Minibinder mutations against a Chloroflexota ferric uptake regulator

The binder covered a surface of the Chloroflexota ferric uptake regulator (Fur family) formed by the N-terminal helices, an adjoining loop, and the end of a strand farther along the chain. Exposed hydrophobic side chains lay there beside a cluster of arginines. All structures and binding effects described here were predicted by computation, and none was measured.

Target sequence: MSSNLKQRLNRRGIRPTIQRIKVLEYLFHSQTHPTVDEIFTDLSQEIPTISKATIYNTLHRFIDAGIVRKIPSDTDAQHYEIVIKDHGHFKCLACGKIFDFAIDYDHLEVDGLEGFIIEKKDVCYSGICPGCQLNSLQN

Starting sequence of the 65-residue binder: QNPPPYPQKGYEFLEKIDLAKGGFALVWRKEEGEYTIRWLADDDVYQMKVFGTEEEALRIARSLQ

The predicted pose of the binder on its target:
């Protein structure tokens, strides 16, 4: 694992320090959208010298390189994830949960962008999840 | 050989699989019959869900090579 992650950072112009590799490894194992505080809590047990500032700066270096993204959220803390190819988000406006879904960006039909150079595609839907639709029947 | 020791609530980490063309795959079980495979190939990260058995999920993950 760490040799592949080291090579990925090198290809993106990021010096693969031990702390940077560990942040990236943490994100590869995450099934959630962690905050800096959550990453710090877990990583400091393995790397006692790591700081929140190092984690924050590392995440933003990874964002600039396109390997990590911020998750749109109305919470107090910023959430992050590893970038997964062909991946979108659905936000439930009733419960606030964020659901991941697969989408094929290469075959997404869009009218009105003919002749445009598209550098980034990002799909986010908002609405009411199935669980919250069932809860509306309690009225 | 083992992934970091950060248990993901509601998920059981099963295995890391090295891919023949470079990269690796990670496999989790969310619950009996539902598995997540995440892999790094050609500098991109992919993910899929597998509904079936653990043996089937691991076989699929190994086939990503």
């Amino acid at each position: 694992m760490s040799s592949n992650l080291k090579q990925r950072l090198n290809r993106r112009g990021i010096r693969p320090t031990i702390q940077r590799i560990k942040v990236l490894e943490y994100l590869f194992h995450s099934q959630t959208h962690p905050t800096v505080d959550e990453i710090f809590t877990d990583l400091s047990q393995e790397i006692p010298t790591i700081s929140k500032a190092t984690i924050y700066n590392t995440l933003h270096r990874f964002i600039d390189a396109g390997i990590v993204r911020k998750i749109p959220s109305d919470t107090d803390a910023q959430h992050y994830e590893i970038v997964i190819k062909d991946h979108g988000h659905f936000k439930c406006l009733a419960c606030g949960k964020i659901f991941d879904f697969a989408i094929d960006y290469d075959h997404l039909e869009v009218d009105g962008l003919e002749g445009f150079i598209i550098e980034k595609k990002d799909v986010c839907y908002s609405g009411i999840c199935p669980g919250c639709q069932l809860n509306s029947l309690q009225n | 050989q083992n992934p970091p020791p950060y248990p993901q609530k509601g998920y059981e980490f099963l295995e890391k699989i090295d891919l023949a063309k470079g990269g690796f795959a990670l496999v989790w079980r969310k619950e009996e019959g539902e598995y997540t495979i995440r892999w790094l190939a050609d500098d991109d990260v992919y993910q899929m869900k597998v509904f079936g058995t653990e043996e089937e999920a691991l076989r699929i993950a190994r086939s990503l090579q």

The binder met this surface with its N-terminal loop and a four-stranded sheet. Mutations always refer to the binder. Each mutant was built on and compared with the reference, the best design up to that point.

1. T36A shortened a strand 3 threonine that only grazed target Q31. The predicted effect was stronger binding, and the mutant became the reference. A36 remained at the margin, while binder Q47 gained a hydrogen bond to target Q31 and binder Q8 lost packing against target H29 and Q31. The smaller side chain may have let its neighbours settle differently around the target loop.

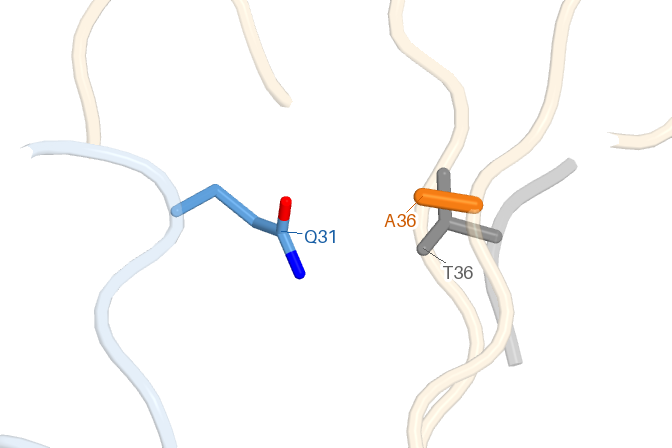
T36A beside target Q31, with the old side chain in gray, the new one in orange and target residues in blue. Here and below, any dashes link polar atoms that lie close in one sampled model; the text goes by what most predictions agree on, which may be fewer bonds.

2. G23N added a side chain in strand 2, where glycine had faint contact with target N4. According to the structural model, binding decreased, and the mutation was dropped. N23 made no more contact than glycine, and binder P7 picked up target D42. The contacts did not explain the loss, though the backbone here may have needed glycine's flexibility.

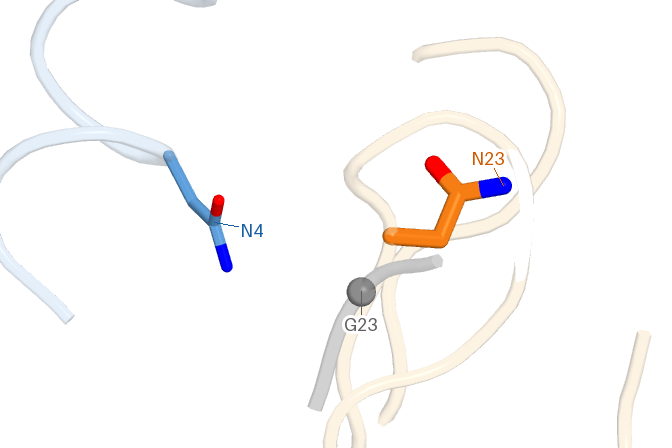
G23N near target N4.

3. K16Y/Q47L replaced a strand 1 lysine resting on target M1 and a strand 4 glutamine that hydrogen-bonded to target Q31 and packed against I84. The variant was predicted to bind far worse than the reference and was discarded. The model could not place it reliably. Leucine cannot make the glutamine's hydrogen bond, but the tyrosine could also have been responsible.

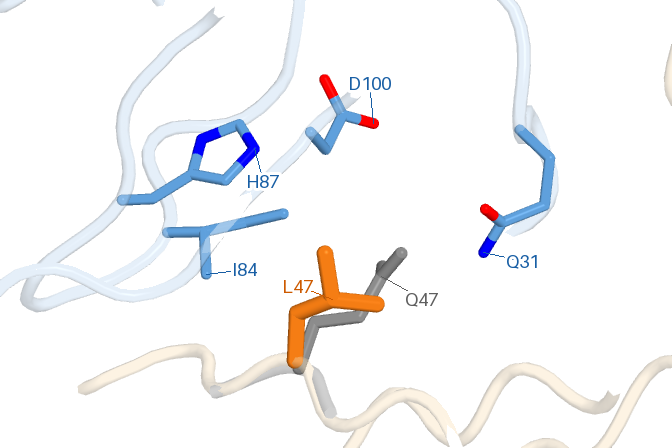
Q47L overlaid on the reference pose, with target Q31, I84, H87 and D100.

4. Y6R/L26E introduced charges at two positions. Loop residue Y6 had packed against target Y26, D42 and L43 and hydrogen-bonded to E46, while L26 in strand 2 had covered target M1, F28 and H29. The prediction classed the mutant as strongly affinity-reducing, so the reference stood. R6 formed a salt bridge with target E46 but left L43, and E26 hydrogen-bonded to target H29 but left M1. Binder L40 also lost target F28. The new polar bonds probably could not repay the lost packing and the cost of a carboxylate against a phenyl ring.

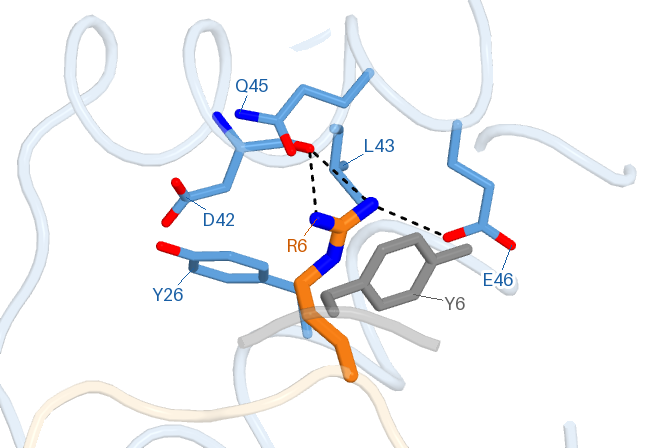
Y6R with target Y26, D42, L43 and E46, the old binder overlaid on the new pose.

5. F24T/R38Y changed two central residues. F24 in strand 2 had packed against target M1, N4, L5 and F28. R38 in strand 3 had touched target F28 and hydrogen-bonded to the backbone of L27, F28 and S30. This binder was expected to stick far less well and was set aside. No dependable pose emerged. Threonine is probably too small to cover the hydrophobic patch, and tyrosine cannot match arginine's several hydrogen-bond donors, but the two effects were not separated.

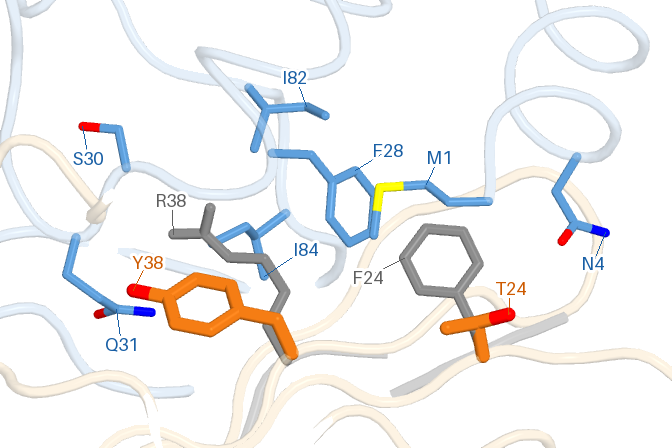
F24T/R38Y overlaid on the reference pose, with target M1, N4, F28, S30 and Q31.

6. Y11D/L26M altered a loop tyrosine lying against target Q31 and the leucine over target M1, F28 and H29. In the model, the variant bound less strongly than the reference, and it was not kept. Both new residues retained their partners, but binder Q8 lost its hydrogen bond to the backbone of target Q31. Either aspartate's smaller surface or methionine's greater flexibility might have loosened the fit.

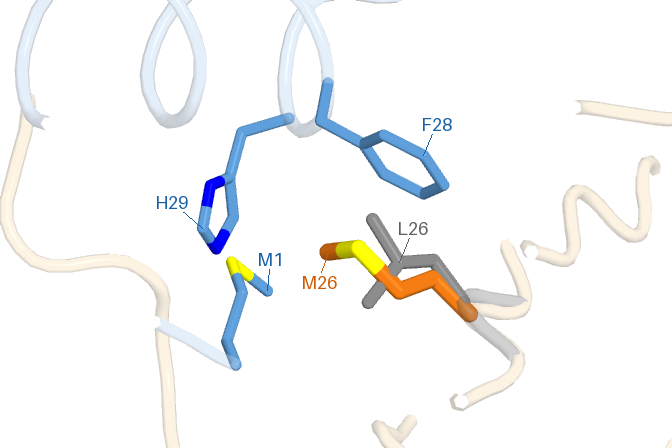
L26M with target M1, F28 and H29, the old binder overlaid on the new pose.

7. P4Y/F51N replaced a loop proline touching target H29 and a strand 4 phenylalanine with no lasting target contact. Binding was predicted to become stronger, and both mutations entered the reference. Y4 packed against target E25 as well as H29, binder Q8 gained hydrogen bonds to target S30 and T32, and N51 stayed off the interface. The larger ring at position 4 offered a plausible explanation, although neither mutation was tried alone.

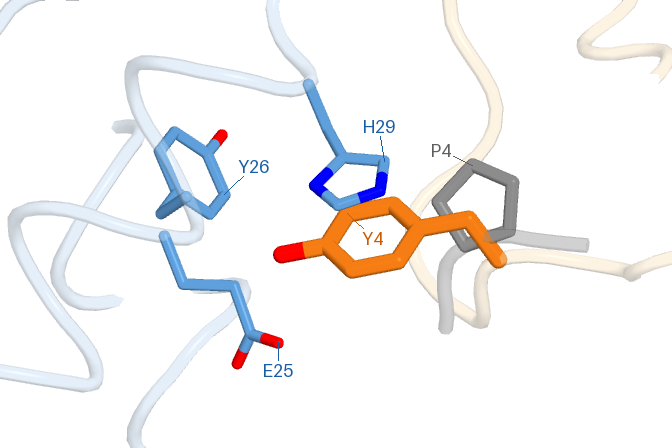
P4Y beside target E25, Y26 and H29.

8. K16R/G23S changed the lysine on target M1 and the glycine near target N4. The structural model indicated a large decrease in binding, and neither mutation was retained. The new residues had the same partners as the old, but binder Q8 lost its bonds to target S30 and T32, and binder D44 lost its salt bridge to target K85. A side chain at position 23 may have shifted the binder, consistent with G23N, though R16 could also have contributed.

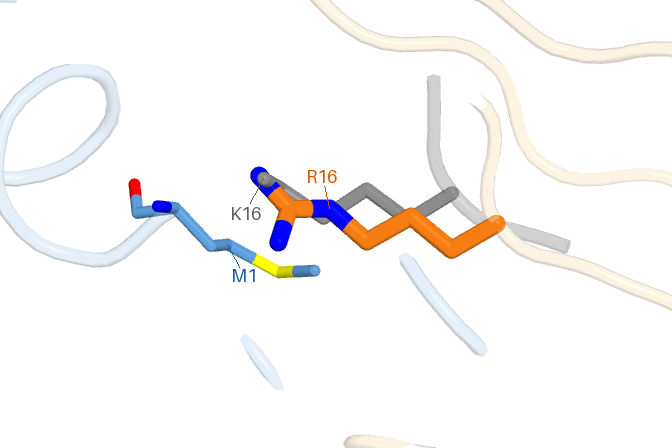
K16R beside target M1.

9. D44I replaced the strand 4 aspartate that packed against target K85 and formed a salt bridge with it. According to the prediction, the variant bound far worse, and D44 was kept. The complex had no trustworthy pose. Isoleucine suits strands but cannot pair with lysine, which suggested that charge mattered on this basic side of the target.

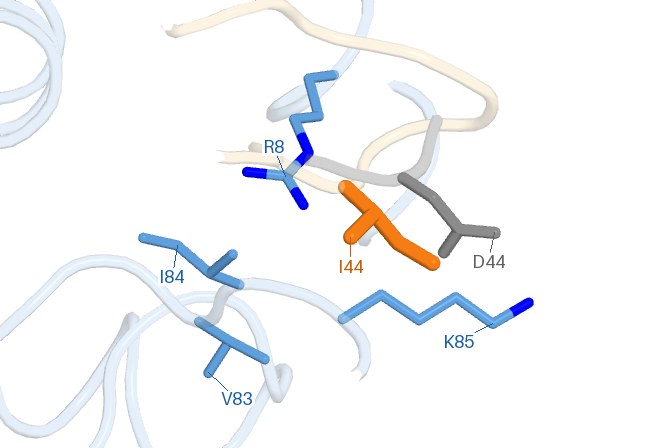
D44I overlaid on the reference pose, with target R8, V83, I84 and K85.

10. R38P put proline in place of the arginine bonded to the backbone of target L27, F28 and S30. The mutant was classed as sharply reducing predicted affinity and was rejected. P38 still touched target F28 but made none of those bonds. Arginine had probably capped the free carbonyls at the end of the target helix. Proline also lacks a backbone NH, so it may have disturbed the binder's sheet as well.

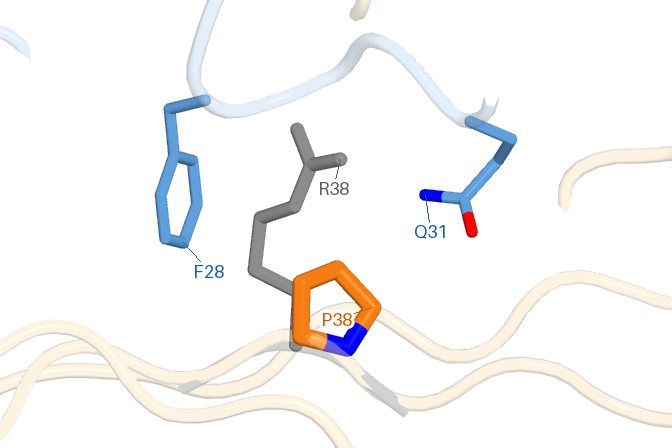
R38P with target F28 and Q31, the old binder overlaid on the new pose.

11. Y6E/Q8M changed two loop residues: the tyrosine contacting target Y26, D42, L43 and E46, and the glutamine hydrogen-bonded to target S30, T32 and the Q31 backbone. The binder bearing them was expected to hold less well, and the reference was unchanged. E6 had no persistent contact, perhaps because target D42 and E46 repelled it. M8 still touched target S30 but had no amide to make the glutamine's bonds.

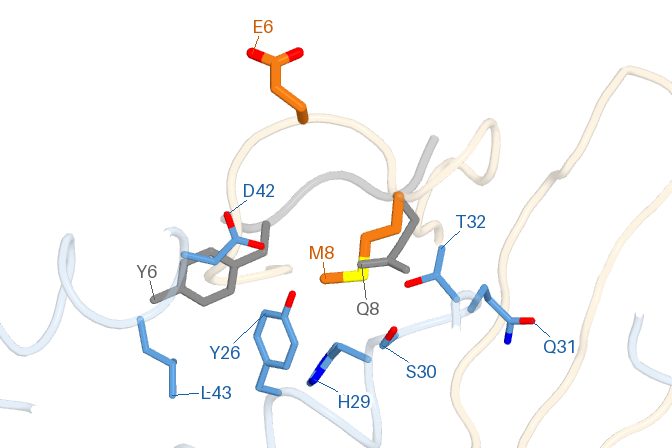
Y6E/Q8M with target Y26, S30, Q31, T32, D42 and L43.

12. Q8T/F24W shortened that glutamine and enlarged the ring lying on target M1, N4, L5 and F28. Modelled binding was much weaker than for the reference, and the pair was dropped. T8 merely packed against target Q31, W24 kept only target L5 and F28, and binder D44 lost its salt bridge. Threonine was probably too short to bond across the loop, and tryptophan may have fitted the patch poorly.

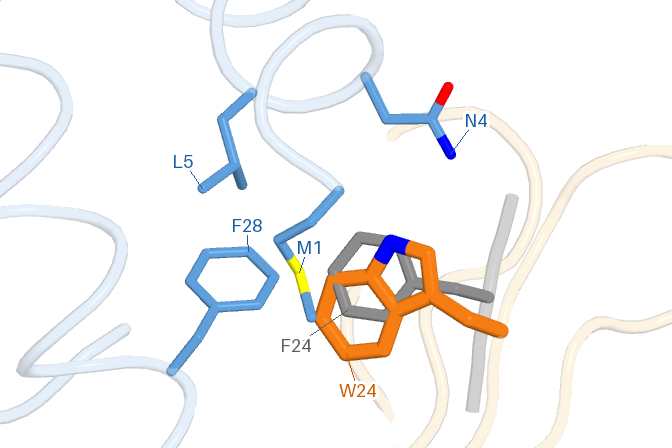
F24W with target M1, N4, L5 and F28.

13. G23N/V45F combined a change at the glycine near target N4 with one at the strand 4 valine, which packed against target F28 and I84 and paired backbone to backbone with K85. The computed result was much weaker binding, so the reference stayed. N23 hydrogen-bonded to target N4. F45 kept the backbone pairing and reached target L5, R8, L24 and I82 while leaving I84, but binder Q8 lost target S30 and T32. The ring may have wedged the binder out of position despite its extra contacts, adding to the cost already seen for G23N.

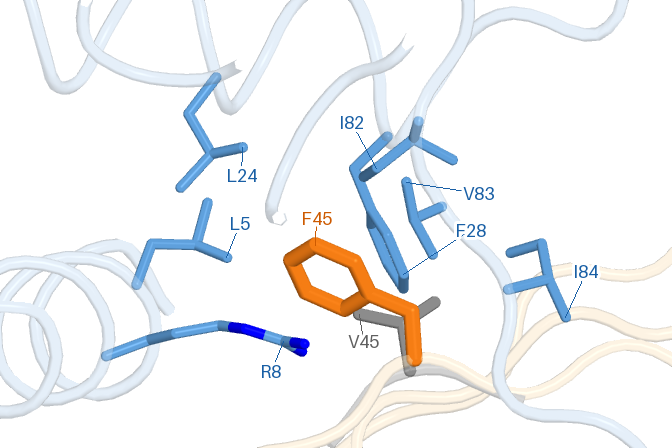
V45F with target L5, R8, L24, F28, I82 and I84, the old binder overlaid on the new pose.

14. Y4F removed the hydroxyl from the tyrosine against target E25 and H29. The model indicated decreased binding, and tyrosine was retained. F4 packed against target Y26 and H29 but no longer E25, and binder Q8 lost its bond to target T32. The hydroxyl may have oriented the ring toward the glutamate, even without a steady hydrogen bond.

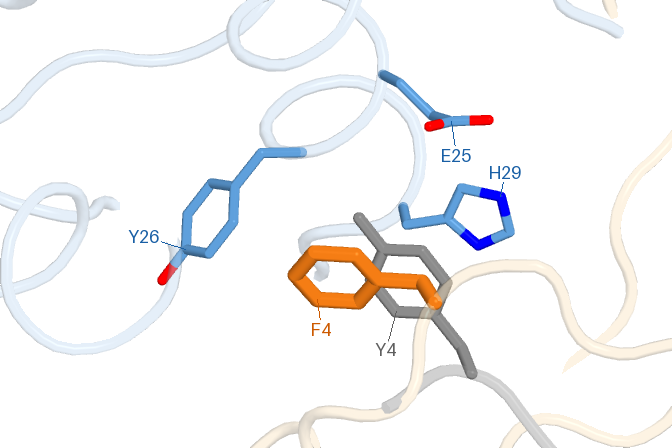
Y4F beside target E25, Y26 and H29.

15. L26Q/L40R made two leucines polar, one over target M1, F28 and H29 and the other, in strand 3, against target R8 and F28. The variant was predicted to bind far worse and went no further. Its position on the target was uncertain. Both mutations reduced the nonpolar cover for target F28, and R40 would probably have faced the like charge of target R8.

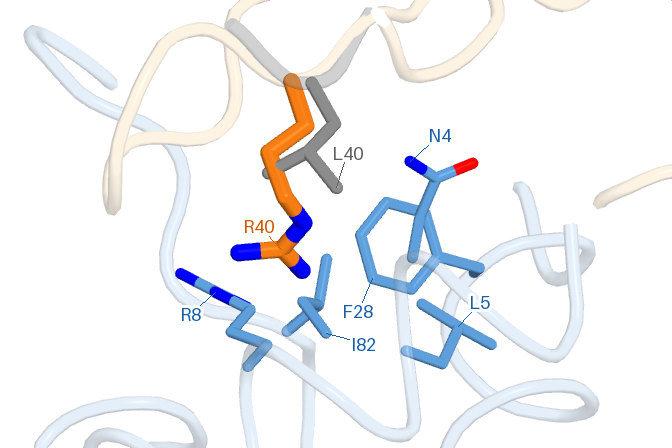
L40R overlaid on the reference pose, with target N4, L5, R8, F28 and I82.

16. Y46I replaced a strand 4 tyrosine that lay against target K85. The prediction placed it among the affinity-reducing mutations, and it was not adopted. I46 still touched the lysine, but binder Q8 lost its bonds to target S30 and T32, and binder F13 left target H29. The local contacts gave no clear reason, although a short, branched side chain may have lain less well along the lysine.

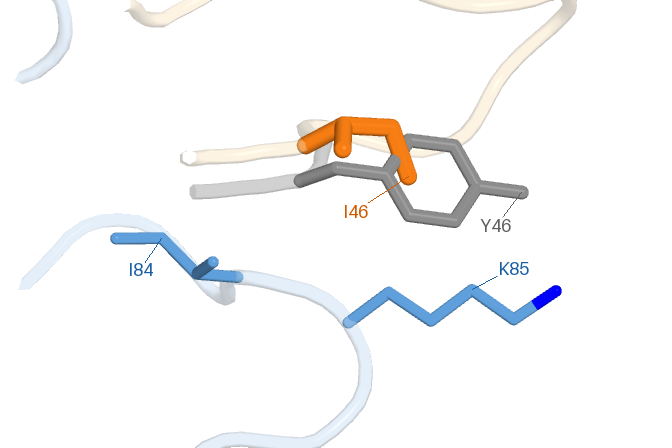
Y46I beside target I84 and K85.

17. F24T/R38F again changed the ring on the target's N-terminal patch and the arginine at the end of its helix. The binder was expected to stick far less well and was discarded. It could not be docked with confidence. Phenylalanine has no side-chain donors for the target backbone, but F24T, shared with mutant 5, could also have accounted for both results.

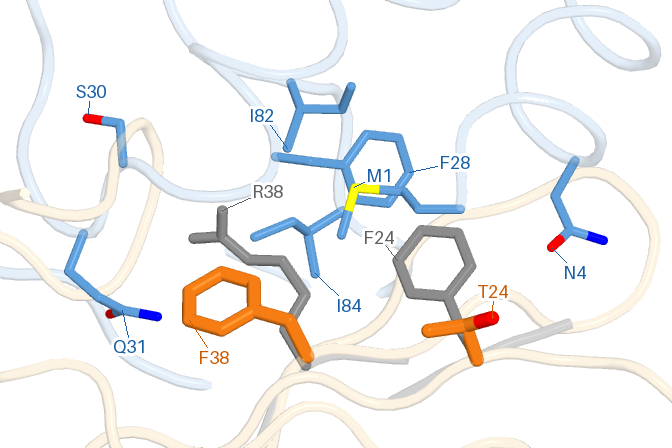
F24T/R38F overlaid on the reference pose, with target M1, N4, F28, S30 and Q31.

18. P3R/Y46R placed arginines at a loop proline with no stable target contact and at the tyrosine against target K85. The variant bound more strongly in the model and became the reference. R3 stayed clear of the target, R46 packed against target K85 despite their like charges, and binder R38 gained contact with target I82. These contacts did not clearly explain the gain, and neither arginine could be credited alone.

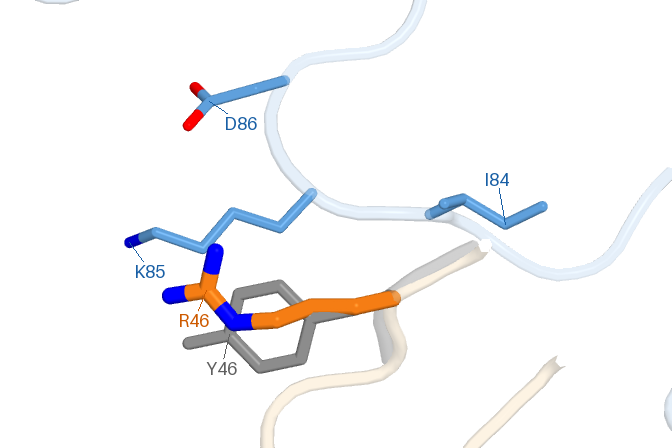
Y46R beside target I84, K85 and D86.

19. G10N added a side chain to a loop glycine with no regular target contact. Predicted binding was neither stronger nor weaker, and the reference was kept. N10 also stayed away from the target, which probably explained the tolerance.

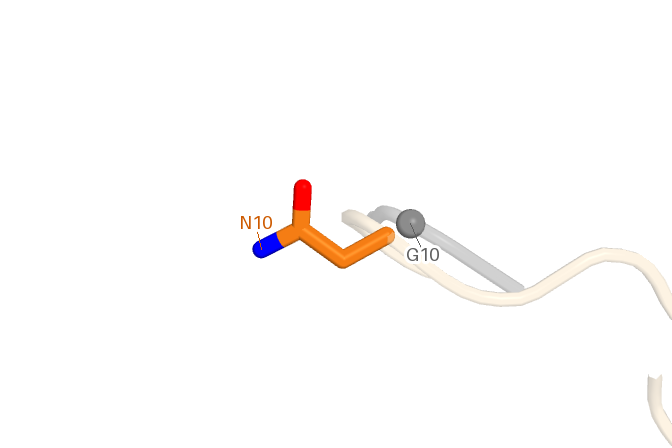
G10N, with no target residue close enough to be drawn.

The best design was mutant 18, which carried P3R/P4Y/T36A/Y46R/F51N. It had a confidently modelled interface and was predicted to bind far better than the starting design.

Final sequence: QNRYPYPQKGYEFLEKIDLAKGGFALVWRKEEGEYAIRWLADDDVRQMKVNGTEEEALRIARSLQ

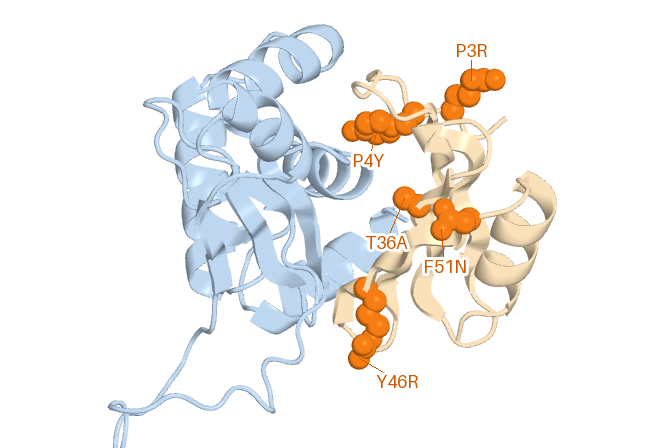
The final complex, with the target in pale blue, the binder in pale orange and side chains that differ from the start as orange spheres.

The predictions favored a hydrophobic centre around target F28, supplied by binder F24, L26, L40 and V45. Making these residues polar or much larger accompanied large predicted losses, though always alongside another mutation. Around that centre, the clearest preferences were for arginine at binder position 38, bonding to the backbone at the target helix end, and aspartate at 44, opposite target K85. Binder D43, which paired with target R8, R11 and R12, and the backbone pairing of binder V45 with target K85 completed that side, although neither was tested directly.

At the rim, the models favored tyrosines at binder positions 4 and 6, glutamines at 8 and 47 to hydrogen-bond with the target's S30–T32 loop, and a small alanine at 36. They argued against a side chain at position 23, proline at 38, isoleucine at 44 or 46, and probably an acid facing target D42 and E46. Every predicted gain came from the edges of the interface or beyond, with the central residues left intact.